# Substitutions at the interface between an antibody Fv and Veg

The surface of the Veg protein covered by this antibody Fv runs from a charged helix, through a short turn with exposed backbone, onto strands bearing several glutamates. All structures and outcomes described here are computed predictions, not measurements.

Veg sequence: MARNALLDIKRSLDGHIGERILLKANGGRRKTVERSGILEETYPSVFVVKLDDDQLFERVSYSYADILTETVELTVCRENEHIRITFVQQ

Starting Fv: VH: QVQLVQSGGGVVQPGRSLKLSCLASGYTFNYYLMNWVKQRPGRGLEWIGRILFDSGTIHYNQDFKDRFTISRDKSKNTLYLQMNSLRPEDTAVYYCARRRGNRLNDWGQGTLVTVSS VL: DIQMTQSPSTLSASVGDRVTITCKASENIYQNLSWYQQKPGKAPKLLIYGATRLYTGVPSRFSGSGSGTDFTLTISSLQPDDFATYYCGQFVGKQVTFGQGTKVEVK

Structure prediction before any mutation:
């Protein structure tokens, strides 16, 4: 079950390579870190985001487990719509 | 609107090399996924590979990776396909195409390559 | 690798007909499928993306449906400009694969 969920997340992200995304990292205690950029690559265990030019780091990576556990929330930003990537709800 | 203008095709003998060019113009140049697609006469579409224009990261269809090289020049906004050791079955129209998410959104006009004795 | 199978390979139709083309993926591709139209001597043109979303400038007689493994392109009332070859393409994983094409020709 957990392995299938991670594969589902990866394959959902595969269709968004090259698209703009918003990432919210949930640190608990109501602290969130927001990052935005382009979904650059989806490797077997992690995905890589090319961050916007106005940020300190050029690239950041997260595991698909970070999405599964909701440690990181990922939203795909398209014209006039935002699509949150999750395995839990359909 | 993104436009892709291709050049570099022609007739060559087997065993020779060609380098195809695809010049991109339009709105956002520094961050897009570029692809090469092959179409033999009367046949369907075959994906060759893609490159992230910013980082230069490339993924190939395994059938092409030993003889074909994808590259780009960021300063000229140009994508290249280097084709080596050409064979008659490489005779085709070659398209460059820009990917956005789950689509090939913009296509070049195509470049004909003919490999014959 | 994910294989895409289109049917039919060739379809004969008349102006005004409702035309349906199907595309089947060998694995779940969710909605990561697009449809293209190609006329002889011309580059393919995007029609539908994300399985169901109509690309800008494409006539509303074109529609797409499906998710997972089974997808359909429909032309509600075929026009003379619609005689062409149609391809589906998938975008799961590191590869892009296309269906073999469906030629829509004059009956």
């Amino acid at each position: 079950m957990a392995r299938n969920a991670l594969l589902d997340i990866k394959r959902s992200l595969d269709g968004h390579i090259g698209e703009r995304i918003l990432l919210k990292a949930n640190g608990g205690r109501r602290k969130t870190v927001e990052r935005s950029g382009i979904l650059e690559e989806t490797y077997p265990s992690v995905f890589v985001v090319k961050l916007d030019d106005d940020q300190l780091f050029e690239r950041v990576s997260y595991s698909y487990a970070d999405i599964l556990t909701e440690t990181v929330e990922l939203t795909v930003c398209r014209e006039n719509e935002h699509i949150r990537i999750t395995f839990v709800q359909q | 609107q993104v436009q892709l203008v291709q050049s570099g095709g022609g007739v060559v003998q087997p065993g020779r090399s060609l380098k195809l060019s695809c010049l991109a113009s339009g709105y956002t140049f520094n961050y897009y996924l570029m692809n090469w697609v092959k179409q033999r006469p009367g046949r369907g579409l075959e994906w060759i590979g893609r490159i992230l224009f910013d980082s230069g990261t490339i993924h190939y269809n395994q059938d092409f990776k030993d003889r074909f090289t994808i590259s780009r020049d960021k300063s000229k906004n140009t994508l290249y396909l280097q084709m080596n050791s050409l064979r008659p079955e490489d005779t085709a129209v070659y398209y460059c195409a820009r990917r956005r998410g789950n689509r090939l959104n913009d296509w070049g006009q195509g470049t004909l390559v003919t490999v014959s004795s | 690798d994910i294989q895409m199978t289109q049917s039919p390979s060739t379809l004969s139709a008349s102006v005004g007909d409702r035309v349906t083309i199907t595309c089947k993926a060998s694995e779940n591709i969710y909605q990561n499928l697009s449809w293209y139209q190609q006329k002889p001597g011309k580059a393919p043109k995007l029609l539908i993306y994300g399985a169901t979303r109509l690309y800008t400038g494409v006539p509303s007689r074109f529609s797409g449906s499906g998710s997972g493994t089974d997808f359909t392109l429909t032309i509600s009332s075929l026009q003379p400009d619609d005689f062409a070859t149609y391809y589906c393409g998938q975008f799961v994983g590191k590869q892009v694969t296309f269906g073999q094409g469906t030629k829509v020709e004059v009956k």

Numbering is sequential along each chain. Antibody residues are marked VH or VL, and unmarked residues belong to Veg. Initially, VL lies against the helix around Asp8, Arg11 and Asp14, CDR-H3 hydrogen-bonds to the backbone of Asp14, Gly15 and Ile17, and CDR-H2 faces Glu40 and Glu41. Each variant is built on and compared with the incumbent, the best design so far.

## 1. VH Tyr31

Per the model, binding moves downward with arginine in place of VH Tyr31. The tyrosine rests against Ile38, a hydrophobic partner that may suit a charged side chain poorly, although the variant has no reliable pose to confirm this. The starting design remains the incumbent.

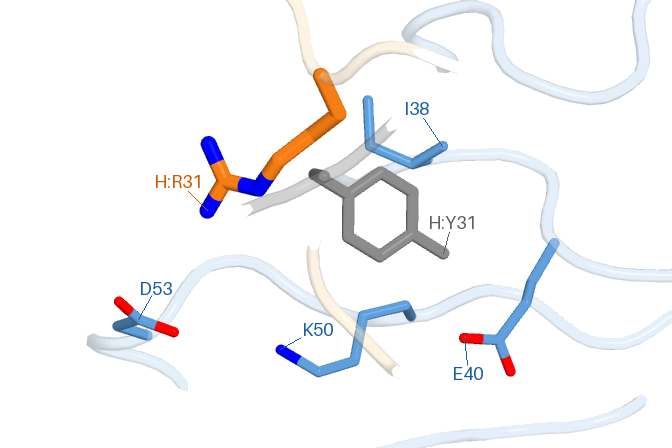
Arginine in place of VH Tyr31 near Ile38, Glu40 and Lys50, with the old side chain gray, the new one orange and Veg residues blue. In every panel, a dashed line is a polar contact in that particular model; some don't hold up in repeat predictions, and the text doesn't count them.

## 2. VH Leu52 and VH Asp54

Tyrosine in place of VH Leu52, with serine in place of VH Asp54, shifts predicted binding unfavorably and is discarded. The leucine lies against Glu40, and the aspartate pairs with Arg59. Crowding by the larger ring is plausible, but the new contacts cannot be placed with confidence.

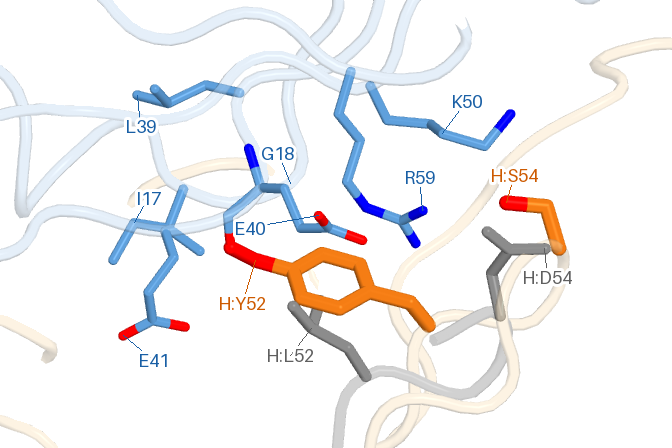
Tyrosine in place of VH Leu52 and serine in place of VH Asp54, near Glu40, Glu41 and Arg59.

## 3. VH Leu33 and VL Phe91

The predicted effect of phenylalanine in place of VH Leu33 and glutamine in place of VL Phe91 is negative, so neither is kept. The leucine contacts Ile17, while VL Phe91 grazes Asp14 and Gly15. Either change could disturb the fit, and no dependable structure distinguishes them.

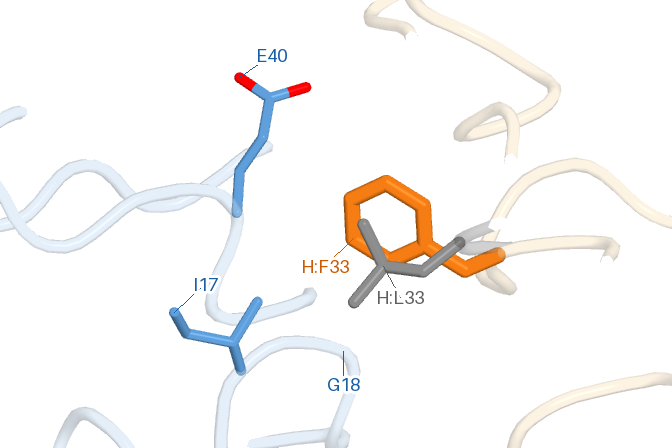
Phenylalanine in place of VH Leu33, near Ile17, Gly18 and Glu40.

## 4. VH Tyr31 and VL Asn32

Tryptophan in place of VH Tyr31, together with lysine in place of VL Asn32, reduces modelled binding, and the incumbent stands. The original residues meet Ile38 and the Arg11 backbone, respectively. Lysine might forfeit the asparagine's hydrogen bond and repel Arg11, but the variant's pose is uncertain.

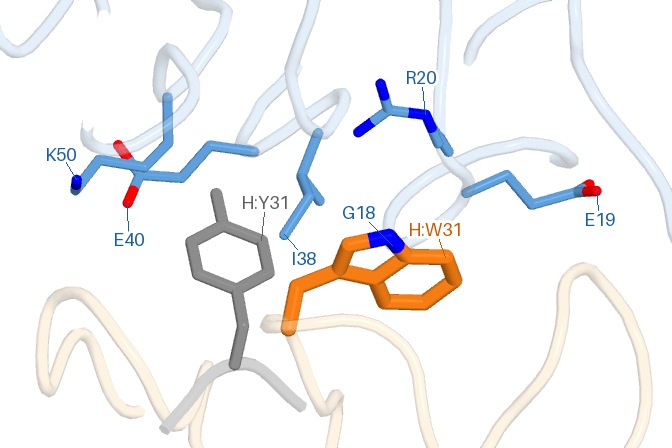
Tryptophan in place of VH Tyr31, near Ile38, Glu40 and Lys50.

## 5. VH Phe29 and VH Arg103

In silico, aspartate in place of VH Phe29 and lysine in place of VH Arg103 should raise affinity, and both are carried forward. VH position 29 makes no persistent contact with Veg before or after, and the lysine loses the arginine's marginal contact with Glu19. The contacts do not explain this gain.

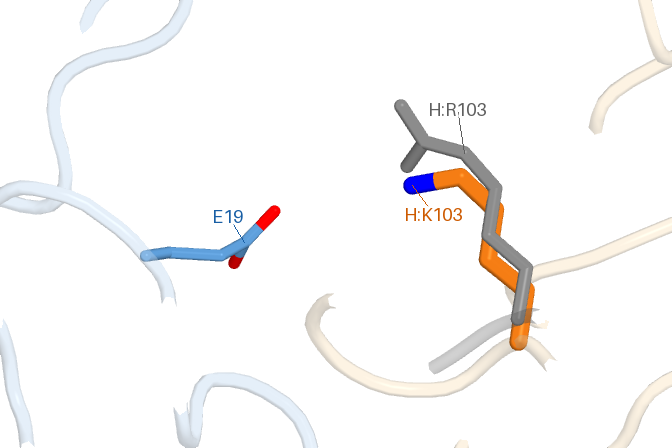
Lysine in place of VH Arg103, near Glu19.

## 6. VH Tyr31 and VH Arg50

With phenylalanine in place of VH Tyr31 and tyrosine in place of VH Arg50, modelled binding moves neither clearly up nor down. Phenylalanine retains Ile38 and also reaches Lys50. Glu41 loses its salt bridge to the arginine and its packing with VH His59, but VL Lys94 now pairs with it and bonds to the Thr42 backbone, perhaps compensating. The incumbent is retained.

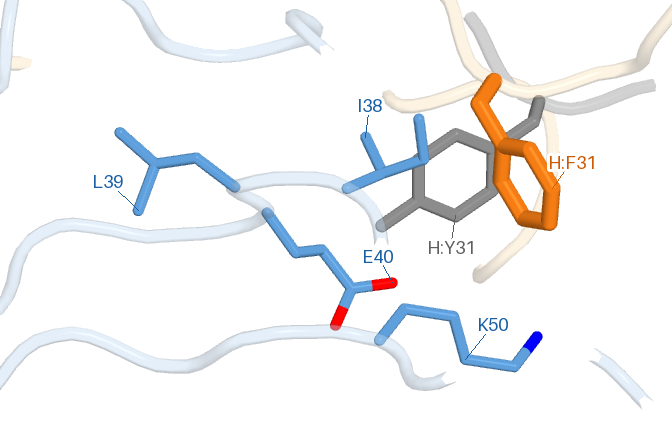
Phenylalanine in place of VH Tyr31, near Ile38 and Lys50.

## 7. VH Thr57 and VL Lys94

Lysine in place of VH Thr57 and asparagine in place of VL Lys94 shift predicted binding favorably, and both join the incumbent. VH position 57 only brushes Tyr43 in either form. Whereas VL Lys94 has no stable partner, the shorter asparagine hydrogen-bonds to both the backbone and side chain of Thr42. These bonds may contribute, although neither substitution is tested alone.

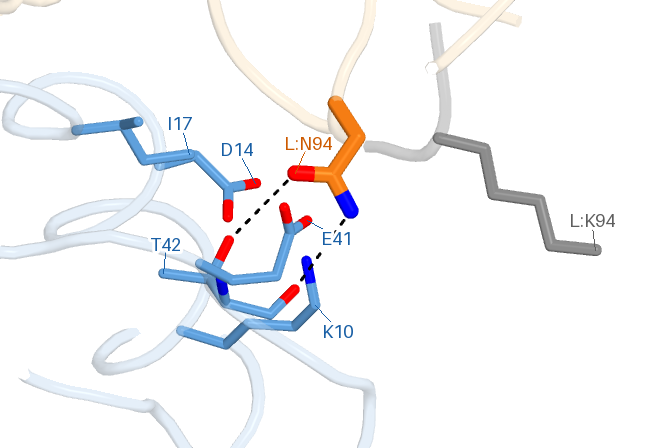
Asparagine in place of VL Lys94, near Asp14, Glu41 and Thr42.

## 8. VH Asn102 and VL Phe91

The computed effect of glycine in place of VH Asn102 and tryptophan in place of VL Phe91 is strongly negative, and both are dropped. The asparagine sits against Gly15 and shares a backbone hydrogen bond with it, while the phenylalanine skims the same area. Glycine may loosen the loop and tryptophan may crowd it, but no trustworthy pose emerges.

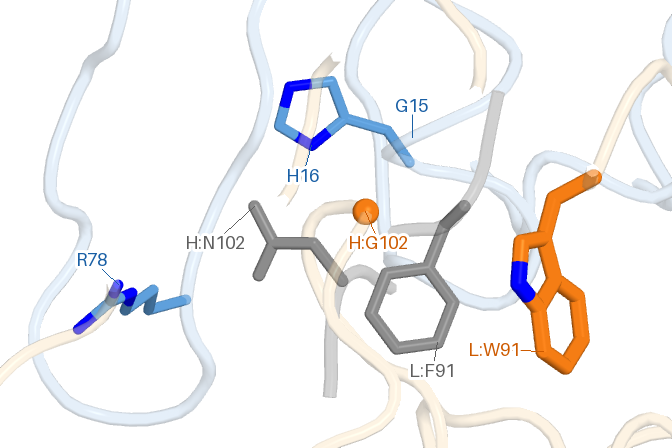
Glycine in place of VH Asn102 and tryptophan in place of VL Phe91, near Gly15, His16 and Arg78.

## 9. VL Tyr30

Isoleucine in place of VL Tyr30 greatly boosts predicted binding and is adopted. It gives up the tyrosine's hydrogen bond to Asp8 but preserves packing against Asp8, Arg11 and Ser12. Nearby, VL Asn28 now hydrogen-bonds to Asp8, lies against Arg11 and bonds to that arginine through its own backbone. The smaller, branched side chain probably lets CDR-L1 settle more closely on the helix.

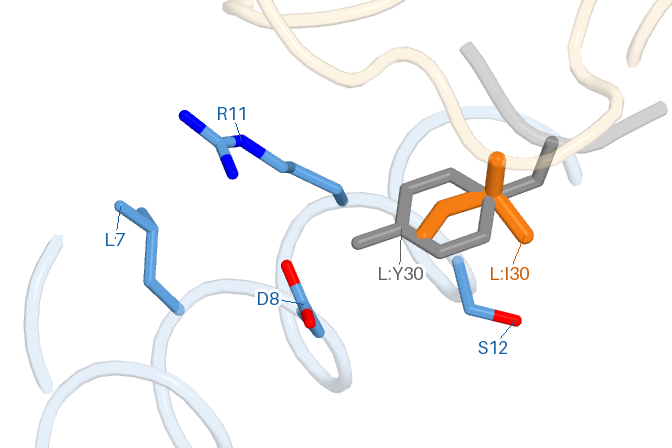
Isoleucine in place of VL Tyr30, near Asp8, Arg11 and Ser12.

## 10. VH Leu52 and VH Gly101

In silico, glutamine in place of VH Leu52 and leucine in place of VH Gly101 should lower affinity sharply. Glutamine still meets Glu40, but the new leucine contacts Glu19 and lacks the glycine's backbone hydrogen bond to Ile17. The bond from VH Asn102 to Gly15 also disappears, and VL Asn28 loses its Asp8 bond and Arg11 packing, suggesting a wider displacement. Neither substitution is kept.

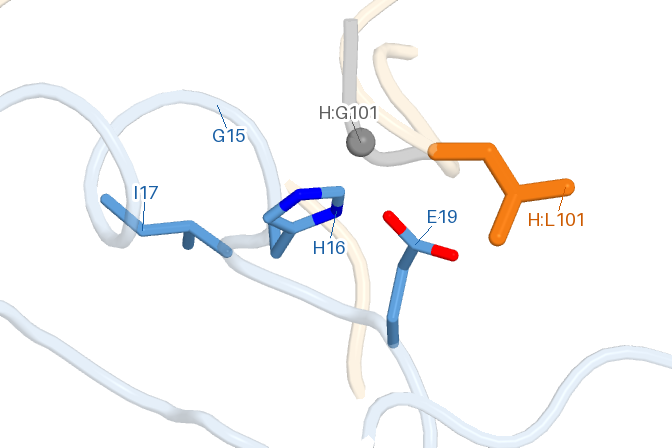
Leucine in place of VH Gly101, near Gly15, Ile17 and Glu19.

## 11. VL Tyr49 and VL Val92

With isoleucine in place of both VL Tyr49 and VL Val92, modelled binding moves downward, so the incumbent stays. The framework tyrosine's faint contact with Arg78 vanishes. VL position 92 still meets Arg11, yet VL Asn28 loses its packing there and its bond to Asp8, possibly because the added bulk nudges CDR-L1 aside.

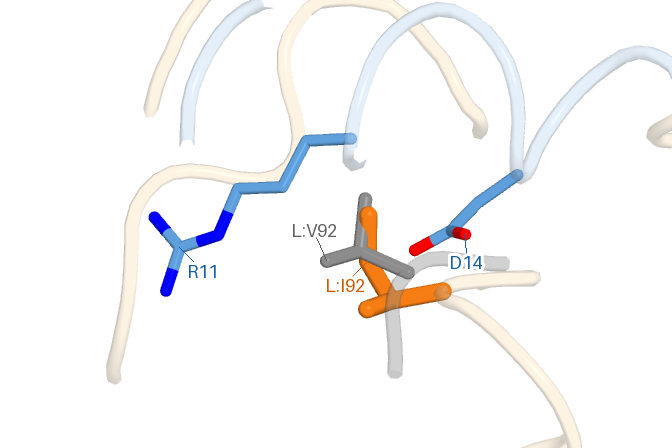
Isoleucine in place of VL Val92, near Arg11 and Asp14.

## 12. VH Tyr31 and VH Lys57

Serine in place of VH Tyr31 and leucine in place of VH Lys57 leave predicted binding about where it was, and are not adopted. Serine still contacts Ile38, suggesting that a ring is dispensable. Leucine exchanges the Tyr43 hydrogen bond, which the lysine makes in the current incumbent, for packing against Glu40. VH Asp54 also ceases to lie near the like-charged Glu40, so gains and losses may cancel.

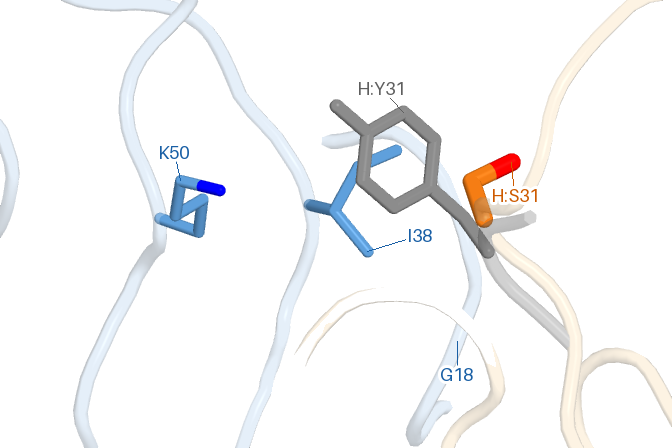
Serine in place of VH Tyr31, near Gly18, Ile38 and Lys50.

## 13. VH Arg100 and VL Val92

The predicted effect of histidine in place of VH Arg100 and serine in place of VL Val92 is negative, leaving the incumbent unchanged. Histidine maintains the arginine's contact with Glu19. Serine only grazes Arg11 and Asp14, whereas valine packs against Arg11, and VL Asn28 loses its packing too. Poorer coverage of Arg11 may contribute.

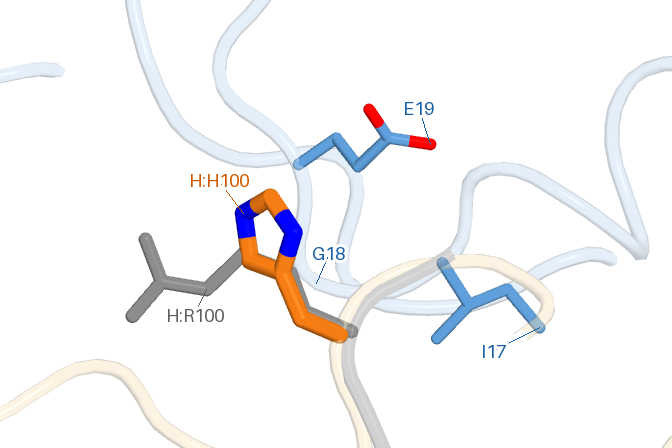
Histidine in place of VH Arg100, near Ile17, Gly18 and Glu19.

## 14. VH Tyr31 and VH Leu33

Proline in place of VH Tyr31, with arginine in place of VH Leu33, greatly reduces computed binding and is discarded. Arginine keeps the Ile17 contact, bonds to the Glu40 backbone and pairs with Glu41, while VL Asn32 gains a bond to Gly15. However, proline loses Ile38, VH His59 its Glu41 bond, and VL Asn28 its Asp8 bond and Arg11 packing. The new polar contacts apparently cannot offset the disruption.

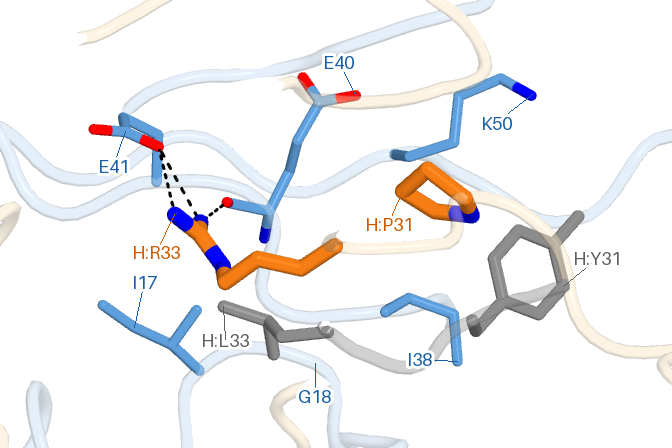
Proline in place of VH Tyr31 and arginine in place of VH Leu33, near Ile17, Ile38, Glu40 and Glu41.

## 15. VH Asp54 and VL Glu27

In silico, serine in place of VH Asp54 and aspartate in place of VL Glu27 should not appreciably alter affinity. Serine removes both a salt bridge, now with Lys50, and a likely repulsion from Glu40, changes that may balance. The new aspartate preserves the salt bridge to Arg11, though VL Asn28 no longer packs there. The incumbent remains.

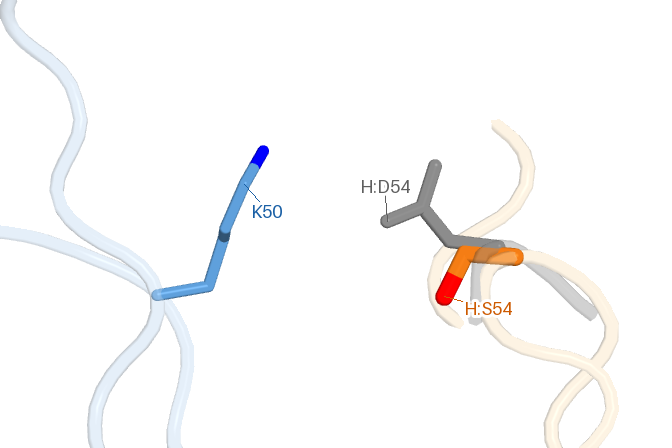
Serine in place of VH Asp54, near Lys50.

## 16. VL Arg53

With lysine in place of VL Arg53, modelled binding stays roughly level, and the arginine is retained. Both form a salt bridge with Glu81 and lie close to the like-charged Arg78. Lysine adds packing against Glu81, but the conserved charge seems to matter more than shape.

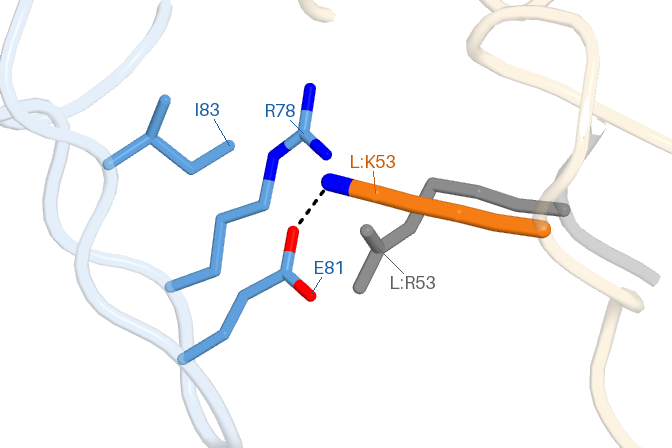
Lysine in place of VL Arg53, near Arg78 and Glu81.

## 17. VH Gly101

Asparagine in place of VH Gly101 shifts predicted binding very unfavorably and is rejected. Like leucine earlier, it contacts Glu19 and loses the backbone bond to Ile17, while VL Asn28 stops packing against Arg11. This single substitution implicates the position directly: the loop probably needs glycine's small size or conformational freedom to reach the Veg backbone.

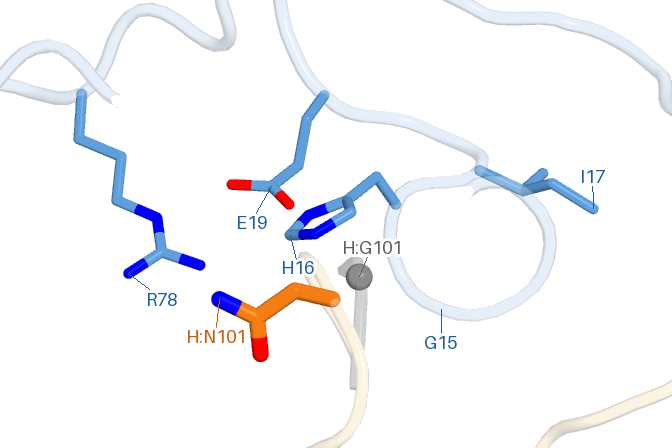
Asparagine in place of VH Gly101, near Gly15, Ile17 and Glu19.

## What the predictions favor against Veg

The best design is variant 9, with aspartate at VH 29, lysine at VH 57 and VH 103, isoleucine at VL 30 and asparagine at VL 94. It is predicted to bind far better than the starting Fv, with moderate confidence in the modelled interface.

Final Fv: VH: QVQLVQSGGGVVQPGRSLKLSCLASGYTDNYYLMNWVKQRPGRGLEWIGRILFDSGKIHYNQDFKDRFTISRDKSKNTLYLQMNSLRPEDTAVYYCARRRGNKLNDWGQGTLVTVSS VL: DIQMTQSPSTLSASVGDRVTITCKASENIIQNLSWYQQKPGKAPKLLIYGATRLYTGVPSRFSGSGSGTDFTLTISSLQPDDFATYYCGQFVGNQVTFGQGTKVEVK

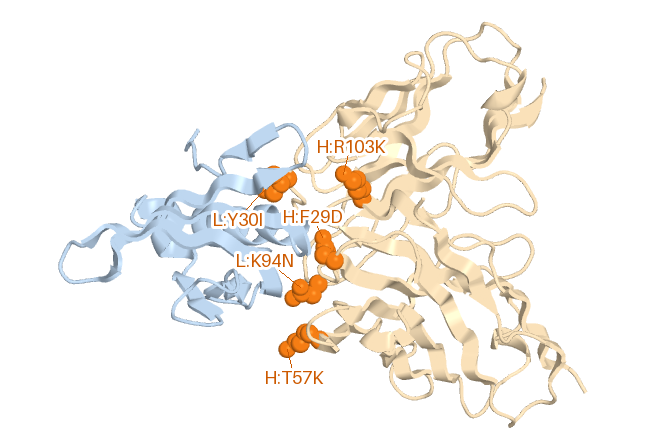
The final complex, with Veg pale blue, the Fv pale orange and side chains that differ from the start as orange spheres.

Along the helix, the predictions favor compact packing and good coverage of Arg11: isoleucine at VL 30, valine at VL 92, asparagine at VL 28 and either acidic residue at VL 27. Only the isoleucine is shown to give a predicted gain by itself. At the turn, they favor backbone pairing through VH Gly101 and VH Asn102, with VH Leu33 against Ile17.

On the strands, the preferred design meets Glu41 with VH Arg50 and VH His59, Thr42 with VL Asn94, Glu40 with VH Leu52, and Glu81 with a positive charge at VL 53. Tyrosine, phenylalanine and serine all appear acceptable at VH 31, opposite Ile38.

The predictions argue most clearly against adding a side chain at VH 101, and also against arginine at VH 31. Paired substitutions suggest, less conclusively, avoiding bulkier residues at VH 33 and replacements of VH Leu52, VH Asn102, VL Phe91 or VL Val92.